Designing a nanobody against a Paenibacillus PucR family regulator

The surface covered by this nanobody was almost entirely helical. It belonged to a PucR family transcriptional regulator from Paenibacillus, and it offered a patch of tyrosine, tryptophan, methionine, threonine and leucine side chains, with arginines and glutamates alongside.

Here is the target, which may be one domain of the protein: MRRLWQRFAQEDKSGELQQTLQAYYEENGEQRRIAERLAIHRNTLRYRLQRIHEATGKDPKHFRDLYTLMTARWLSALGDKENGSSV

And here is the starting nanobody: EVQLVESGGGLVQPGGSLRLSCAASGRTSNIFVIGWFRQAPGQEREFVALIIFVSDETDYSDSAKGRFTISRDNAKNTVYLQMNSLKPEDTGVYFCAARLVDNVDKTYWGQGTQVTVSS

In silico complex, binder last:
Amino acid sequence: MRRLWQRFAQEDKSGELQQTLQAYYEENGEQRRIAERLAIHRNTLRYRLQRIHEATGKDPKHFRDLYTLMTARWLSALGDKENGSSV
Amino acid sequence: EVQLVESGGGLVQPGGSLRLSCAASGRTSNIFVIGWFRQAPGQEREFVALIIFVSDETDYSDSAKGRFTISRDNAKNTVYLQMNSLKPEDTGVYFCAARLVDNVDKTYWGQGTQVTVSS
Repeated sequence: MRRLWQRFAQEDKSGELQQTLQAYYEENGEQRRIAERLAIHRNTLRYRLQRIHEATGKDPKHFRDLYTLMTARWLSALGDKENGSSV
Repeated sequence: EVQLVESGGGLVQPGGSLRLSCAASGRTSNIFVIGWFRQAPGQEREFVALIIFVSDETDYSDSAKGRFTISRDNAKNTVYLQMNSLKPEDTGVYFCAARLVDNVDKTYWGQGTQVTVSS
């Protein structure tokens, strides 16, 4: 999972794909609500989902893939705290 | 809220095996992932293995792959770490950690169980 997230983080330098994943999770995959929440057009949302899929091999529209991506985010956040902190 | 209790640690010779248990209680239906982490003296806590509850997908650190197996008991809210071919480098405190669907920003940690691999 860390290698999956490393590729994704390289493509997500602005953090907008991570925002899109968080919104997908919190809005239970309802794309209209996600686009409204992020203040983006539905075509932009579709593009971001495609970029996530291409970078990770995981499709957020599939619930199991979404949980895999959220888990990968968790492991990356823990690795970022290696300055003497264990979380 | 969940509580995690590790057990099964101990002293073992190199090449030996141990099975750790992580028993979850509380709002366990909201758990989506449990992982095992370890911390050796003077080192940072490191990832060992995890299991995603909705899919049973697993992942392992490079040091654990091929030697350790994570599993869960569907009936007991318990996750196991079977550790084989143990090495002195595996010595440390082993923690389980959980993430819940309704609070993606909080990690719930157990208190840890000591594993010592020594002749």

All structures and binding effects were computed with a model, not measured. Numbering runs sequentially along each chain and follows no antibody scheme. Every replacement was in the nanobody, and each mutant was built on the best design so far.

1. Let's talk about Leu50Phe, Arg99Gln and Val101Leu. Leu50 in CDR2 touched target Thr71 and Leu75. In CDR3, Arg99 lay against target Trp74, while Val101 touched target Tyr25 and Tyr67, its backbone hydrogen-bonding to Tyr25. The combination hurt predicted binding and was dropped. Phe50 traded target Leu75 for Met1, Gln99 stayed on Trp74, and Leu101 kept only its packing against Tyr25. The lost hydrogen bond may have contributed.

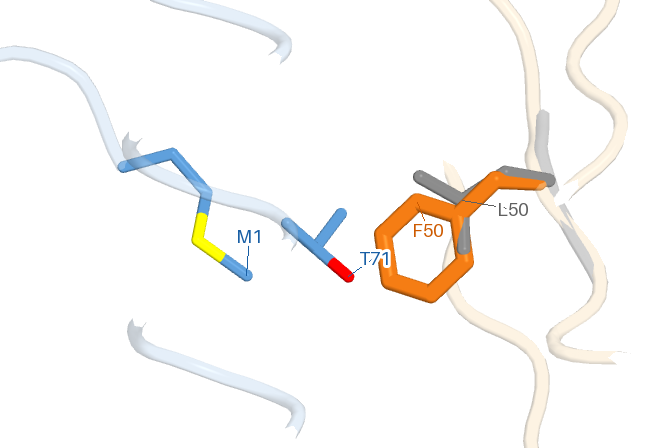
Leu50Phe is shown beside target Met1 and Thr71, with the old side chain gray, the new one orange and target residues blue. Here and below, any dashes link polar atoms that lie close in one sampled model; some don't hold up in repeat predictions, and the text doesn't count them.

2. Val104Ile changed a CDR3 residue that rested on target Tyr25 and Met70. This mutant was predicted to bind more tightly than the starting design, and it became the best design so far. Isoleucine kept both contacts and reached target Glu26. Its extra carbon probably filled the space more completely.

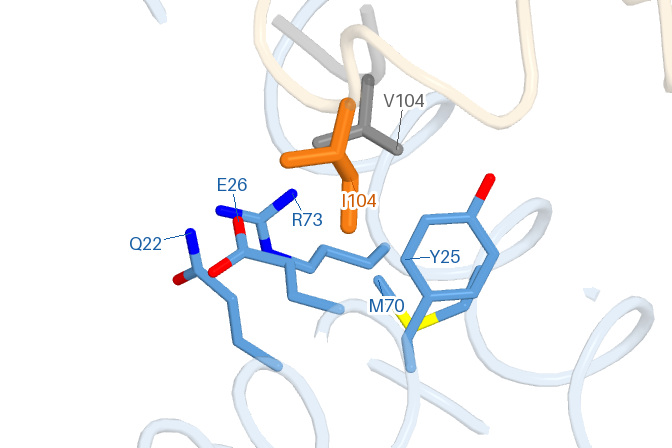
Val104Ile is shown with target Gln22, Tyr25, Glu26, Met70 and Arg73.

3. Ile52Val came with Lys106Tyr. Ile52 in CDR2 touched target Met1, Tyr67 and Thr71, whereas Lys106 in CDR3 only grazed target Val87. The predicted outcome was a large loss against the best design so far. The model could not place this mutant reliably. Shortening the well-packed isoleucine was a plausible cause, though the new tyrosine could not be excluded.

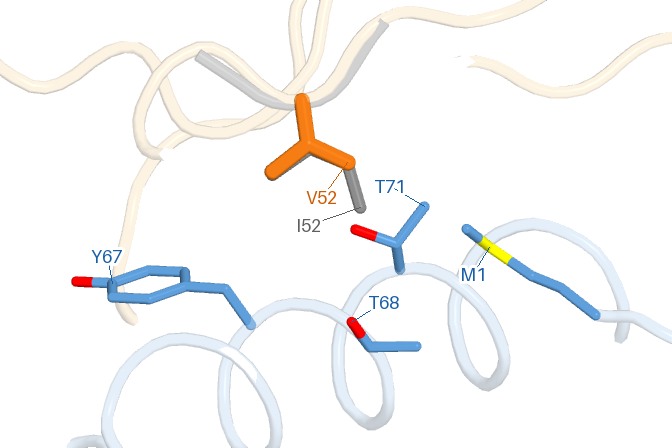
Ile52Val is shown with target Met1, Tyr67, Thr68 and Thr71.

4. Leu50Gln replaced the CDR2 leucine lying against target Met1, Thr71 and Leu75. In the model, this form performed far worse than the best design so far. No dependable binding arrangement emerged. A polar amide probably suited this largely nonpolar spot poorly, since burying it means giving up hydrogen bonds to water.

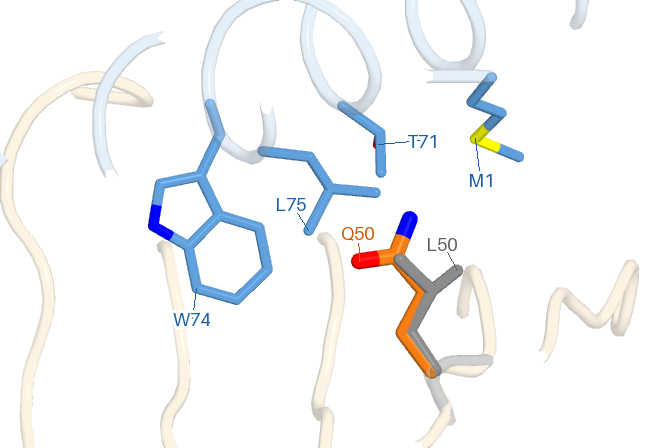
Leu50Gln is shown with target Met1, Thr71, Trp74 and Leu75.

5. Phe32Val, Ser55Phe and Ile104Asn spanned all three CDRs. Phe32 touched target Tyr67, Ser55 touched target Arg64, and Ile104 met target Tyr25, Glu26 and Met70. The calculation placed this mutant below the best design so far. The nanobody shifted, and its Glu57 exchanged a hydrogen bond to target Thr68 for a salt bridge with Arg64. Val32 stayed on Tyr67 and Phe55 spread over target Phe63, Arg64 and Tyr67, but Asn104 found no steady partner, which may have outweighed the added packing.

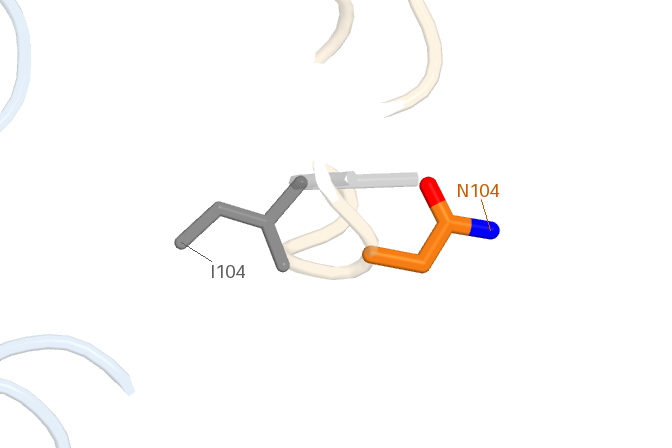
Ile104Asn is shown in close-up.

6. Let's turn to Phe32Lys, Arg99Lys and Asp105Gly. Phe32 rested on target Tyr67, and Arg99 on target Trp74, near the similarly charged Arg73. Asp105 in CDR3 formed a salt bridge with that arginine but sat close to target Glu26. Predicted binding suffered greatly, and the model settled on no trustworthy complex. Putting charge against an aromatic ring and removing the salt bridge could both have mattered.

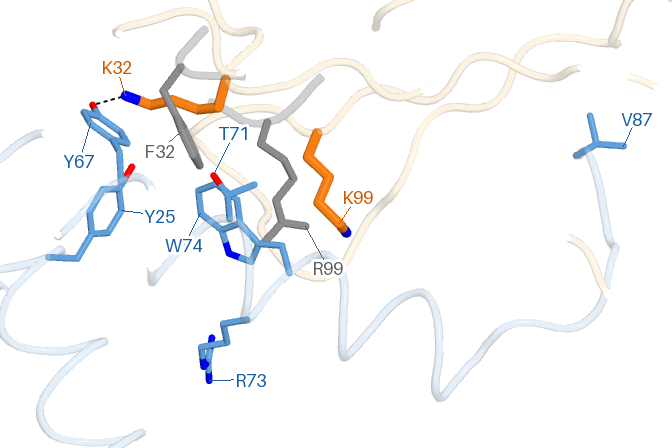
Phe32Lys and Arg99Lys are shown with target Tyr25, Tyr67, Arg73 and Trp74.

7. Phe32Ser, Leu50Met and Glu57Tyr came together. Phe32 touched target Tyr67, Leu50 touched target Met1, Thr71 and Leu75, and Glu57 in CDR2 lay against Met1 while hydrogen-bonding to target Thr68. The complex was predicted to hold far less tightly than that of the best design so far. Its geometry was too uncertain to reveal which replacement was responsible.

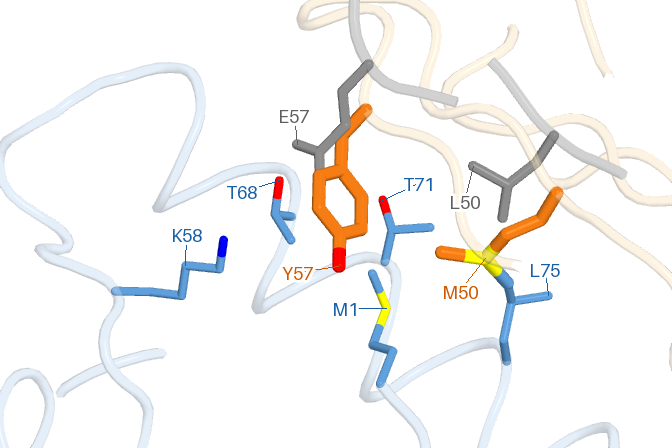
Leu50Met and Glu57Tyr are shown with target Met1, Thr68, Thr71 and Leu75.

8. Next came Val33Gln, Ile52Ser and Ala97Tyr. Val33 in CDR1 and Ala97 in CDR3 both met target Trp74, while Ile52 met target Met1, Tyr67 and Thr71. Compared with the best design so far, the computed result was a heavy loss, with no reliable placement. Larger side chains may have crowded the tryptophan, and serine may have left a gap in the packing.

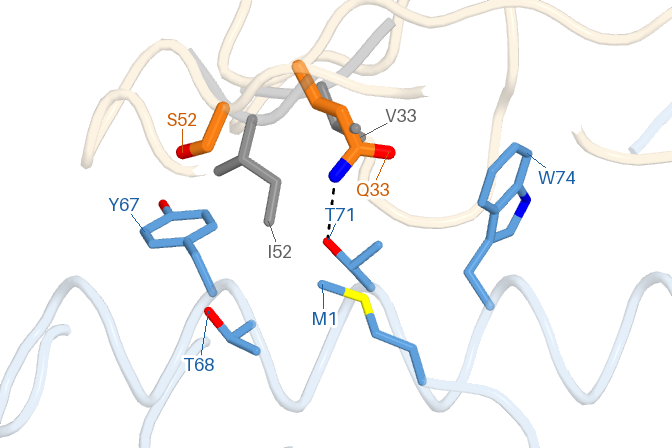
Ile52Ser and Val33Gln are shown with target Met1, Tyr67, Thr71 and Trp74.

9. Phe32Leu alone exchanged the CDR1 ring that lay on target Tyr67. This form was predicted to perform worse than the best design so far. Leucine still reached Tyr67, but nanobody Phe37 lost its packing against target Leu75, as did nanobody Thr107 against target Trp74. The smaller side chain may have subtly altered how this design sat.

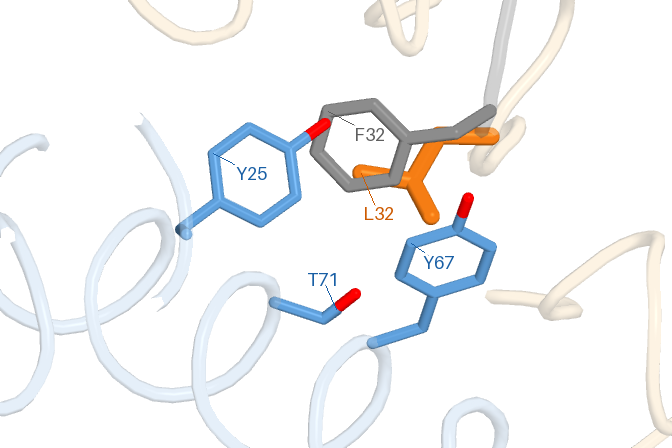
Phe32Leu is shown with target Tyr25, Tyr67 and Thr71.

10. Ser29Phe, Ser55Asp and Arg99Leu were combined. Ser29 in CDR1 had no lasting target contact, Ser55 touched target Arg64, and Arg99 lay on target Trp74 near target Arg73. The calculation placed this mutant above the best design so far, and all three replacements were carried forward. Phe29 still lacked a partner, Asp55 formed a salt bridge with Arg64, and Leu99 kept Trp74 without holding a positive charge beside Arg73. Nanobody Thr107 and Trp109 also reached target Leu78. Better charge matching seemed a likely reason, although no replacement was tested alone.

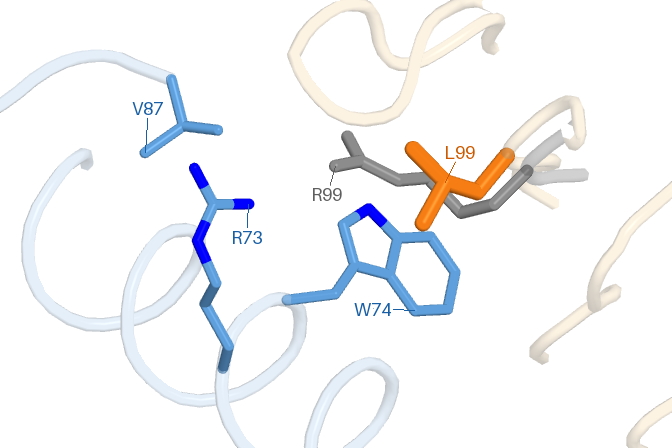
Arg99Leu is shown with target Arg73, Trp74 and Val87.

11. Let's consider Leu50Arg and Asp59Trp, both in CDR2. Leu50 touched target Met1, Thr71 and Leu75, while Asp59 lay against Met1 and hydrogen-bonded to its backbone. The pair badly hurt predicted binding. Arg50 hydrogen-bonded to Thr71 but lost the leucine's packing, and Trp59 touched Met1 without the hydrogen bond. The nanobody shifted, parting its Ile52 from Thr71 and breaking its Glu57 bond to target Thr68. The site probably could not accommodate this much bulk and charge.

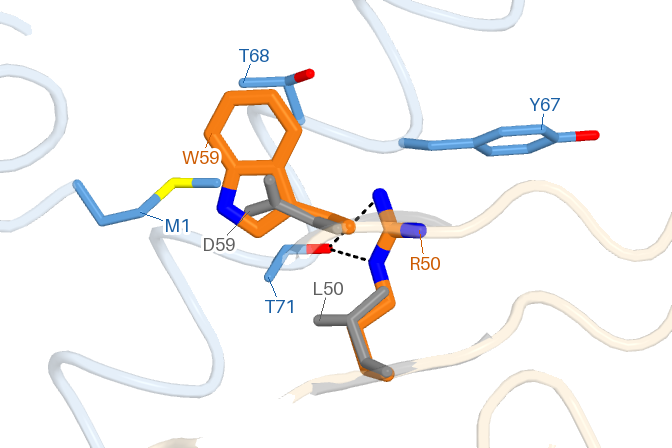
Leu50Arg and Asp59Trp are shown with target Met1, Tyr67, Thr68 and Thr71.

12. Phe32Leu was paired with Asp105Asn. Phe32 now touched target Tyr25, Tyr67 and Met70. Asp105 hydrogen-bonded to target Gln22 and formed a salt bridge with target Arg73, close to the target's negative Glu26. This mutant was predicted to bind more tightly than the best design so far and took its place. Leu32 touched only Tyr67, while both Asn105 and the backbone of nanobody Ile104 hydrogen-bonded to Arg73. Since Phe32Leu alone had lost ground, relief of repulsion from Glu26 was a plausible explanation, but the surrounding design had changed too.

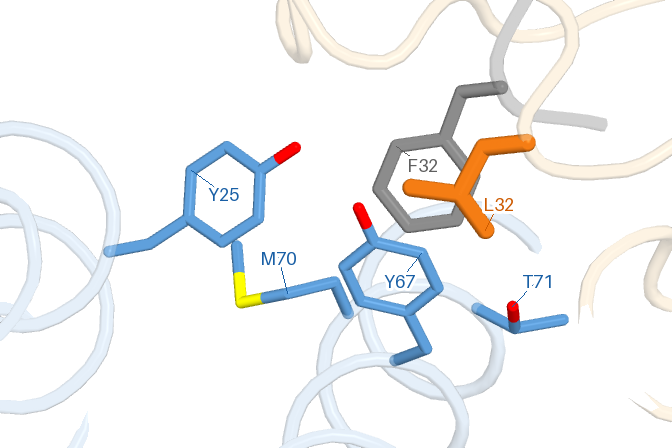
Phe32Leu is shown with target Tyr25, Tyr67, Met70 and Thr71.

13. Leu32Ile moved the branch point of the side chain touching target Tyr67. The predicted outcome, relative to the best design so far, was a loss. Ile32 kept Tyr67 and added target Tyr25, and nanobody Ile104 reached target Gln22, so the contacts did not explain the result.

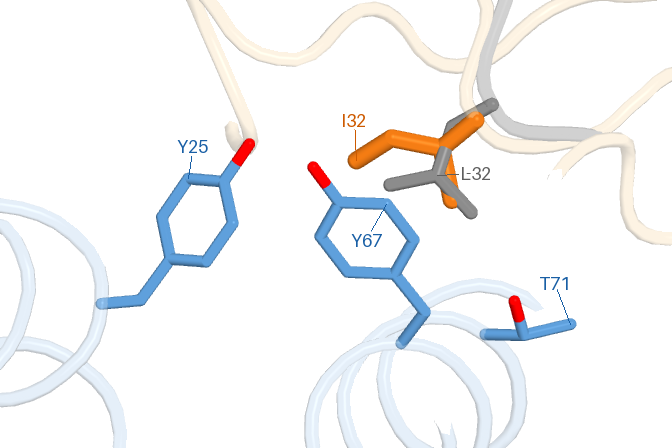
Leu32Ile is shown with target Tyr25, Tyr67 and Thr71.

14. Leu32Met put an unbranched chain where leucine met target Tyr67. In the model, this form performed about on a par with the best design so far, and leucine stayed. Methionine reached target Tyr25, Tyr67 and Met70, while nanobody Glu44 lost touch with target Glu82. The wider contact may have been offset by the cost of ordering a flexible chain.

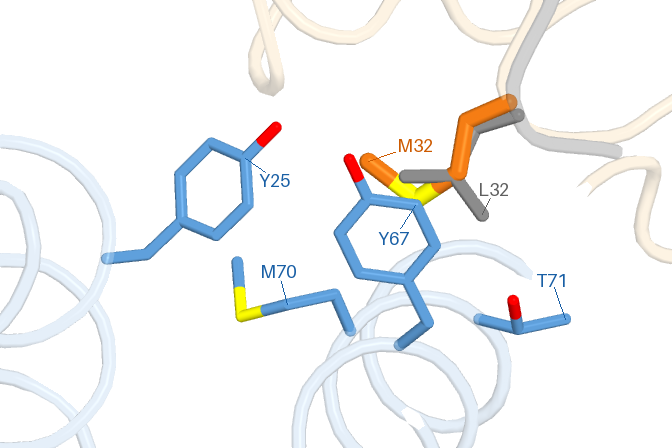
Leu32Met is shown with target Tyr25, Tyr67, Met70 and Thr71.

15. Leu99Gly changed a CDR3 residue resting on target Trp74. The calculation put this mutant below the best design so far. Glycine scarcely reached the ring, and nanobody Ile104 picked up Trp74 but lost its backbone hydrogen bond to target Arg73. Leucine probably both covered the tryptophan and steadied the loop.

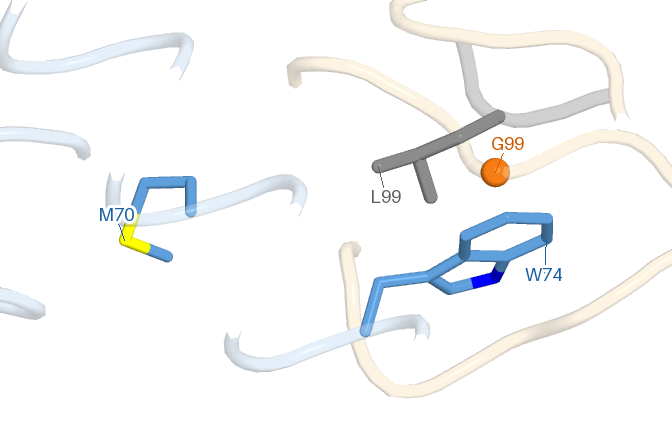
Leu99Gly is shown with target Met70 and Trp74.

16. Let's look at Asp55Thr and Ile104Gly. Asp55 by now simply lay against target Arg64, while Ile104 touched target Tyr25 and Met70 and bonded through its backbone to target Arg73. Predicted binding fell sharply. Thr55 touched target Phe63 and Arg64, but Gly104 held no steady contact, and nanobody Asp59 lost its hydrogen bond to target Met1. Removing the isoleucine seemed the likelier cause, though it was not isolated.

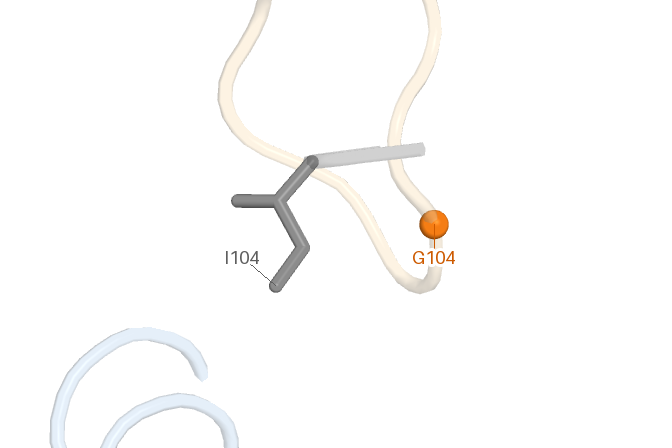
Ile104Gly is shown in close-up.

17. Leu32Tyr came with Asp59Gly. Leu32 touched target Tyr67, and Asp59 held target Met1 through packing and a hydrogen bond. This complex was predicted to be far weaker than that of the best design so far. Tyr32 stayed on Tyr67, Gly59 let go of Met1, and nanobody Ile104 lost its bond to target Arg73. Those missing hydrogen bonds may explain the drop, with either replacement potentially responsible.

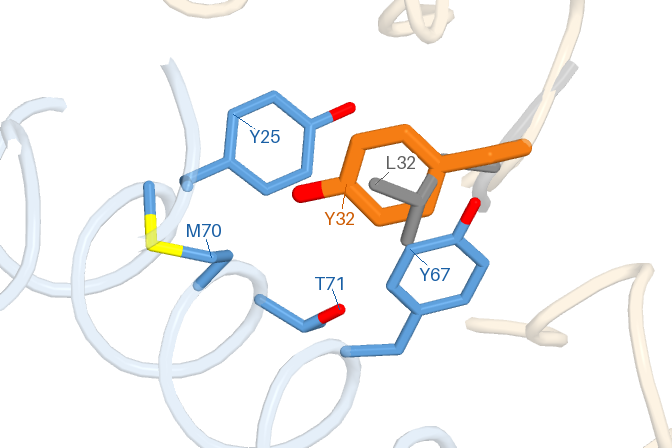
Leu32Tyr is shown with target Tyr25, Tyr67, Met70 and Thr71.

18. Val101Leu lengthened a CDR3 residue whose backbone hydrogen-bonded to target Tyr25. Against the best design so far, the predicted outcome was roughly a wash, and valine stayed. Leu101 kept the bond and reached target Tyr67, but nanobody Leu32 lost that same tyrosine. One contact apparently substituted for the other.

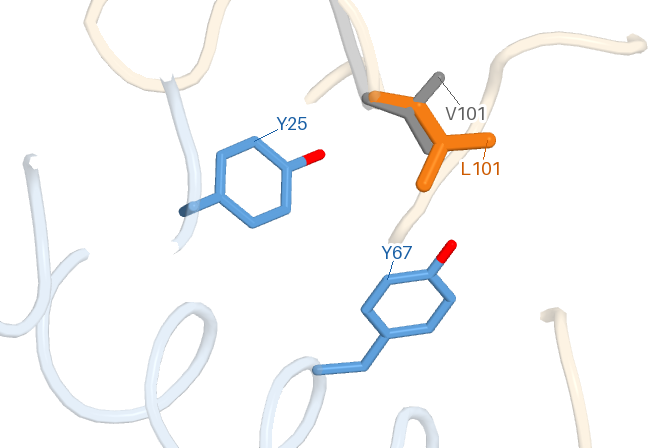
Val101Leu is shown with target Tyr25 and Tyr67.

19. Val33His, Val54Gln and Ile104Glu changed a residue in each CDR. Val33 touched target Thr71 and Trp74, Val54 touched target Phe63 and Tyr67, and Ile104 met target Tyr25, Met70 and, through its backbone, Arg73. This form was predicted to perform far worse than the best design so far, and no convincing complex emerged. Polar or charged groups probably made poor substitutes for so much nonpolar packing.

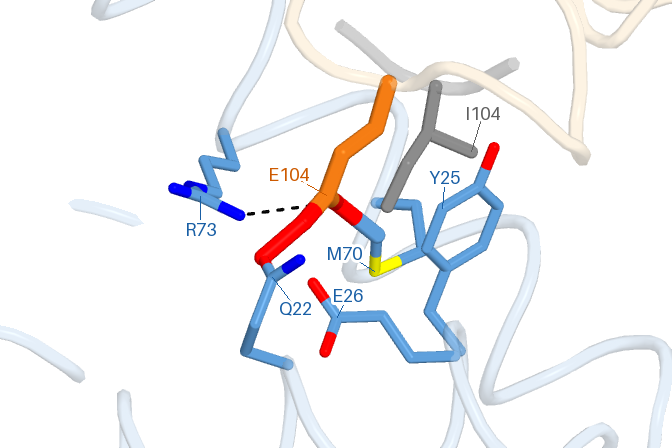
Ile104Glu is shown with target Gln22, Tyr25, Glu26, Met70 and Arg73.

The best design overall was mutant 12, carrying Ser29Phe, Phe32Leu, Ser55Asp, Arg99Leu, Val104Ile and Asp105Asn. Its predicted binding was far better than that of the start, and its interface was modelled with confidence.

Here is its sequence: EVQLVESGGGLVQPGGSLRLSCAASGRTFNILVIGWFRQAPGQEREFVALIIFVDDETDYSDSAKGRFTISRDNAKNTVYLQMNSLKPEDTGVYFCAALLVDNINKTYWGQGTQVTVSS

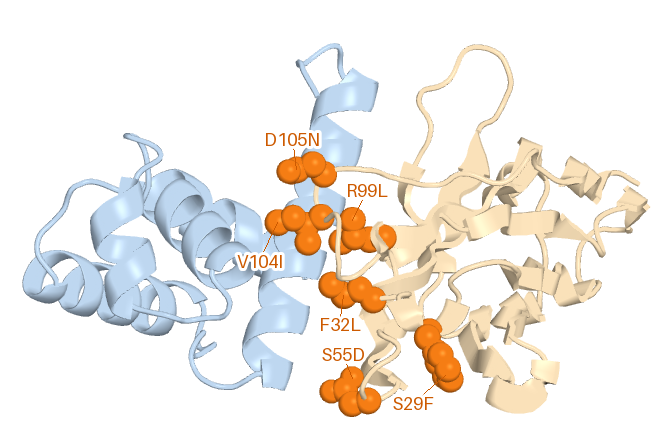
The whole final complex is shown with the target pale blue, the nanobody pale orange and the side chains that differ from the start as orange spheres.

So what did this target want from a binder? The predictions favored a nonpolar core of moderately sized side chains. Nanobody Leu50, Ile52 and Val54 together covered target Met1, Phe63, Tyr67 and Thr71. Nanobody Val33, Ala97, Leu99 and Thr107 surrounded target Trp74, with framework Phe37, Phe47 and Trp109 covering the neighboring target leucines. Isoleucine was preferred over valine at nanobody position 104, against target Tyr25 and Met70. Position 32 depended on context: phenylalanine beat leucine early, while later leucine and methionine were comparable and isoleucine fell behind.

Around that core, the predictions favored designs with well-matched polar groups: nanobody Asp55 beside target Arg64, neutral Asn105 at target Arg73, and hydrogen bonds from nanobody Glu57, Asp59 and the Val101 backbone to target Thr68, Met1 and Tyr25, respectively. The evidence for those polar side chains came only from combined replacements. The predictions argued against glycine at contact positions, polar or charged groups in the core, and any of the tested mutants that gave up Leu50. Extra contacts alone did not ensure better predicted binding.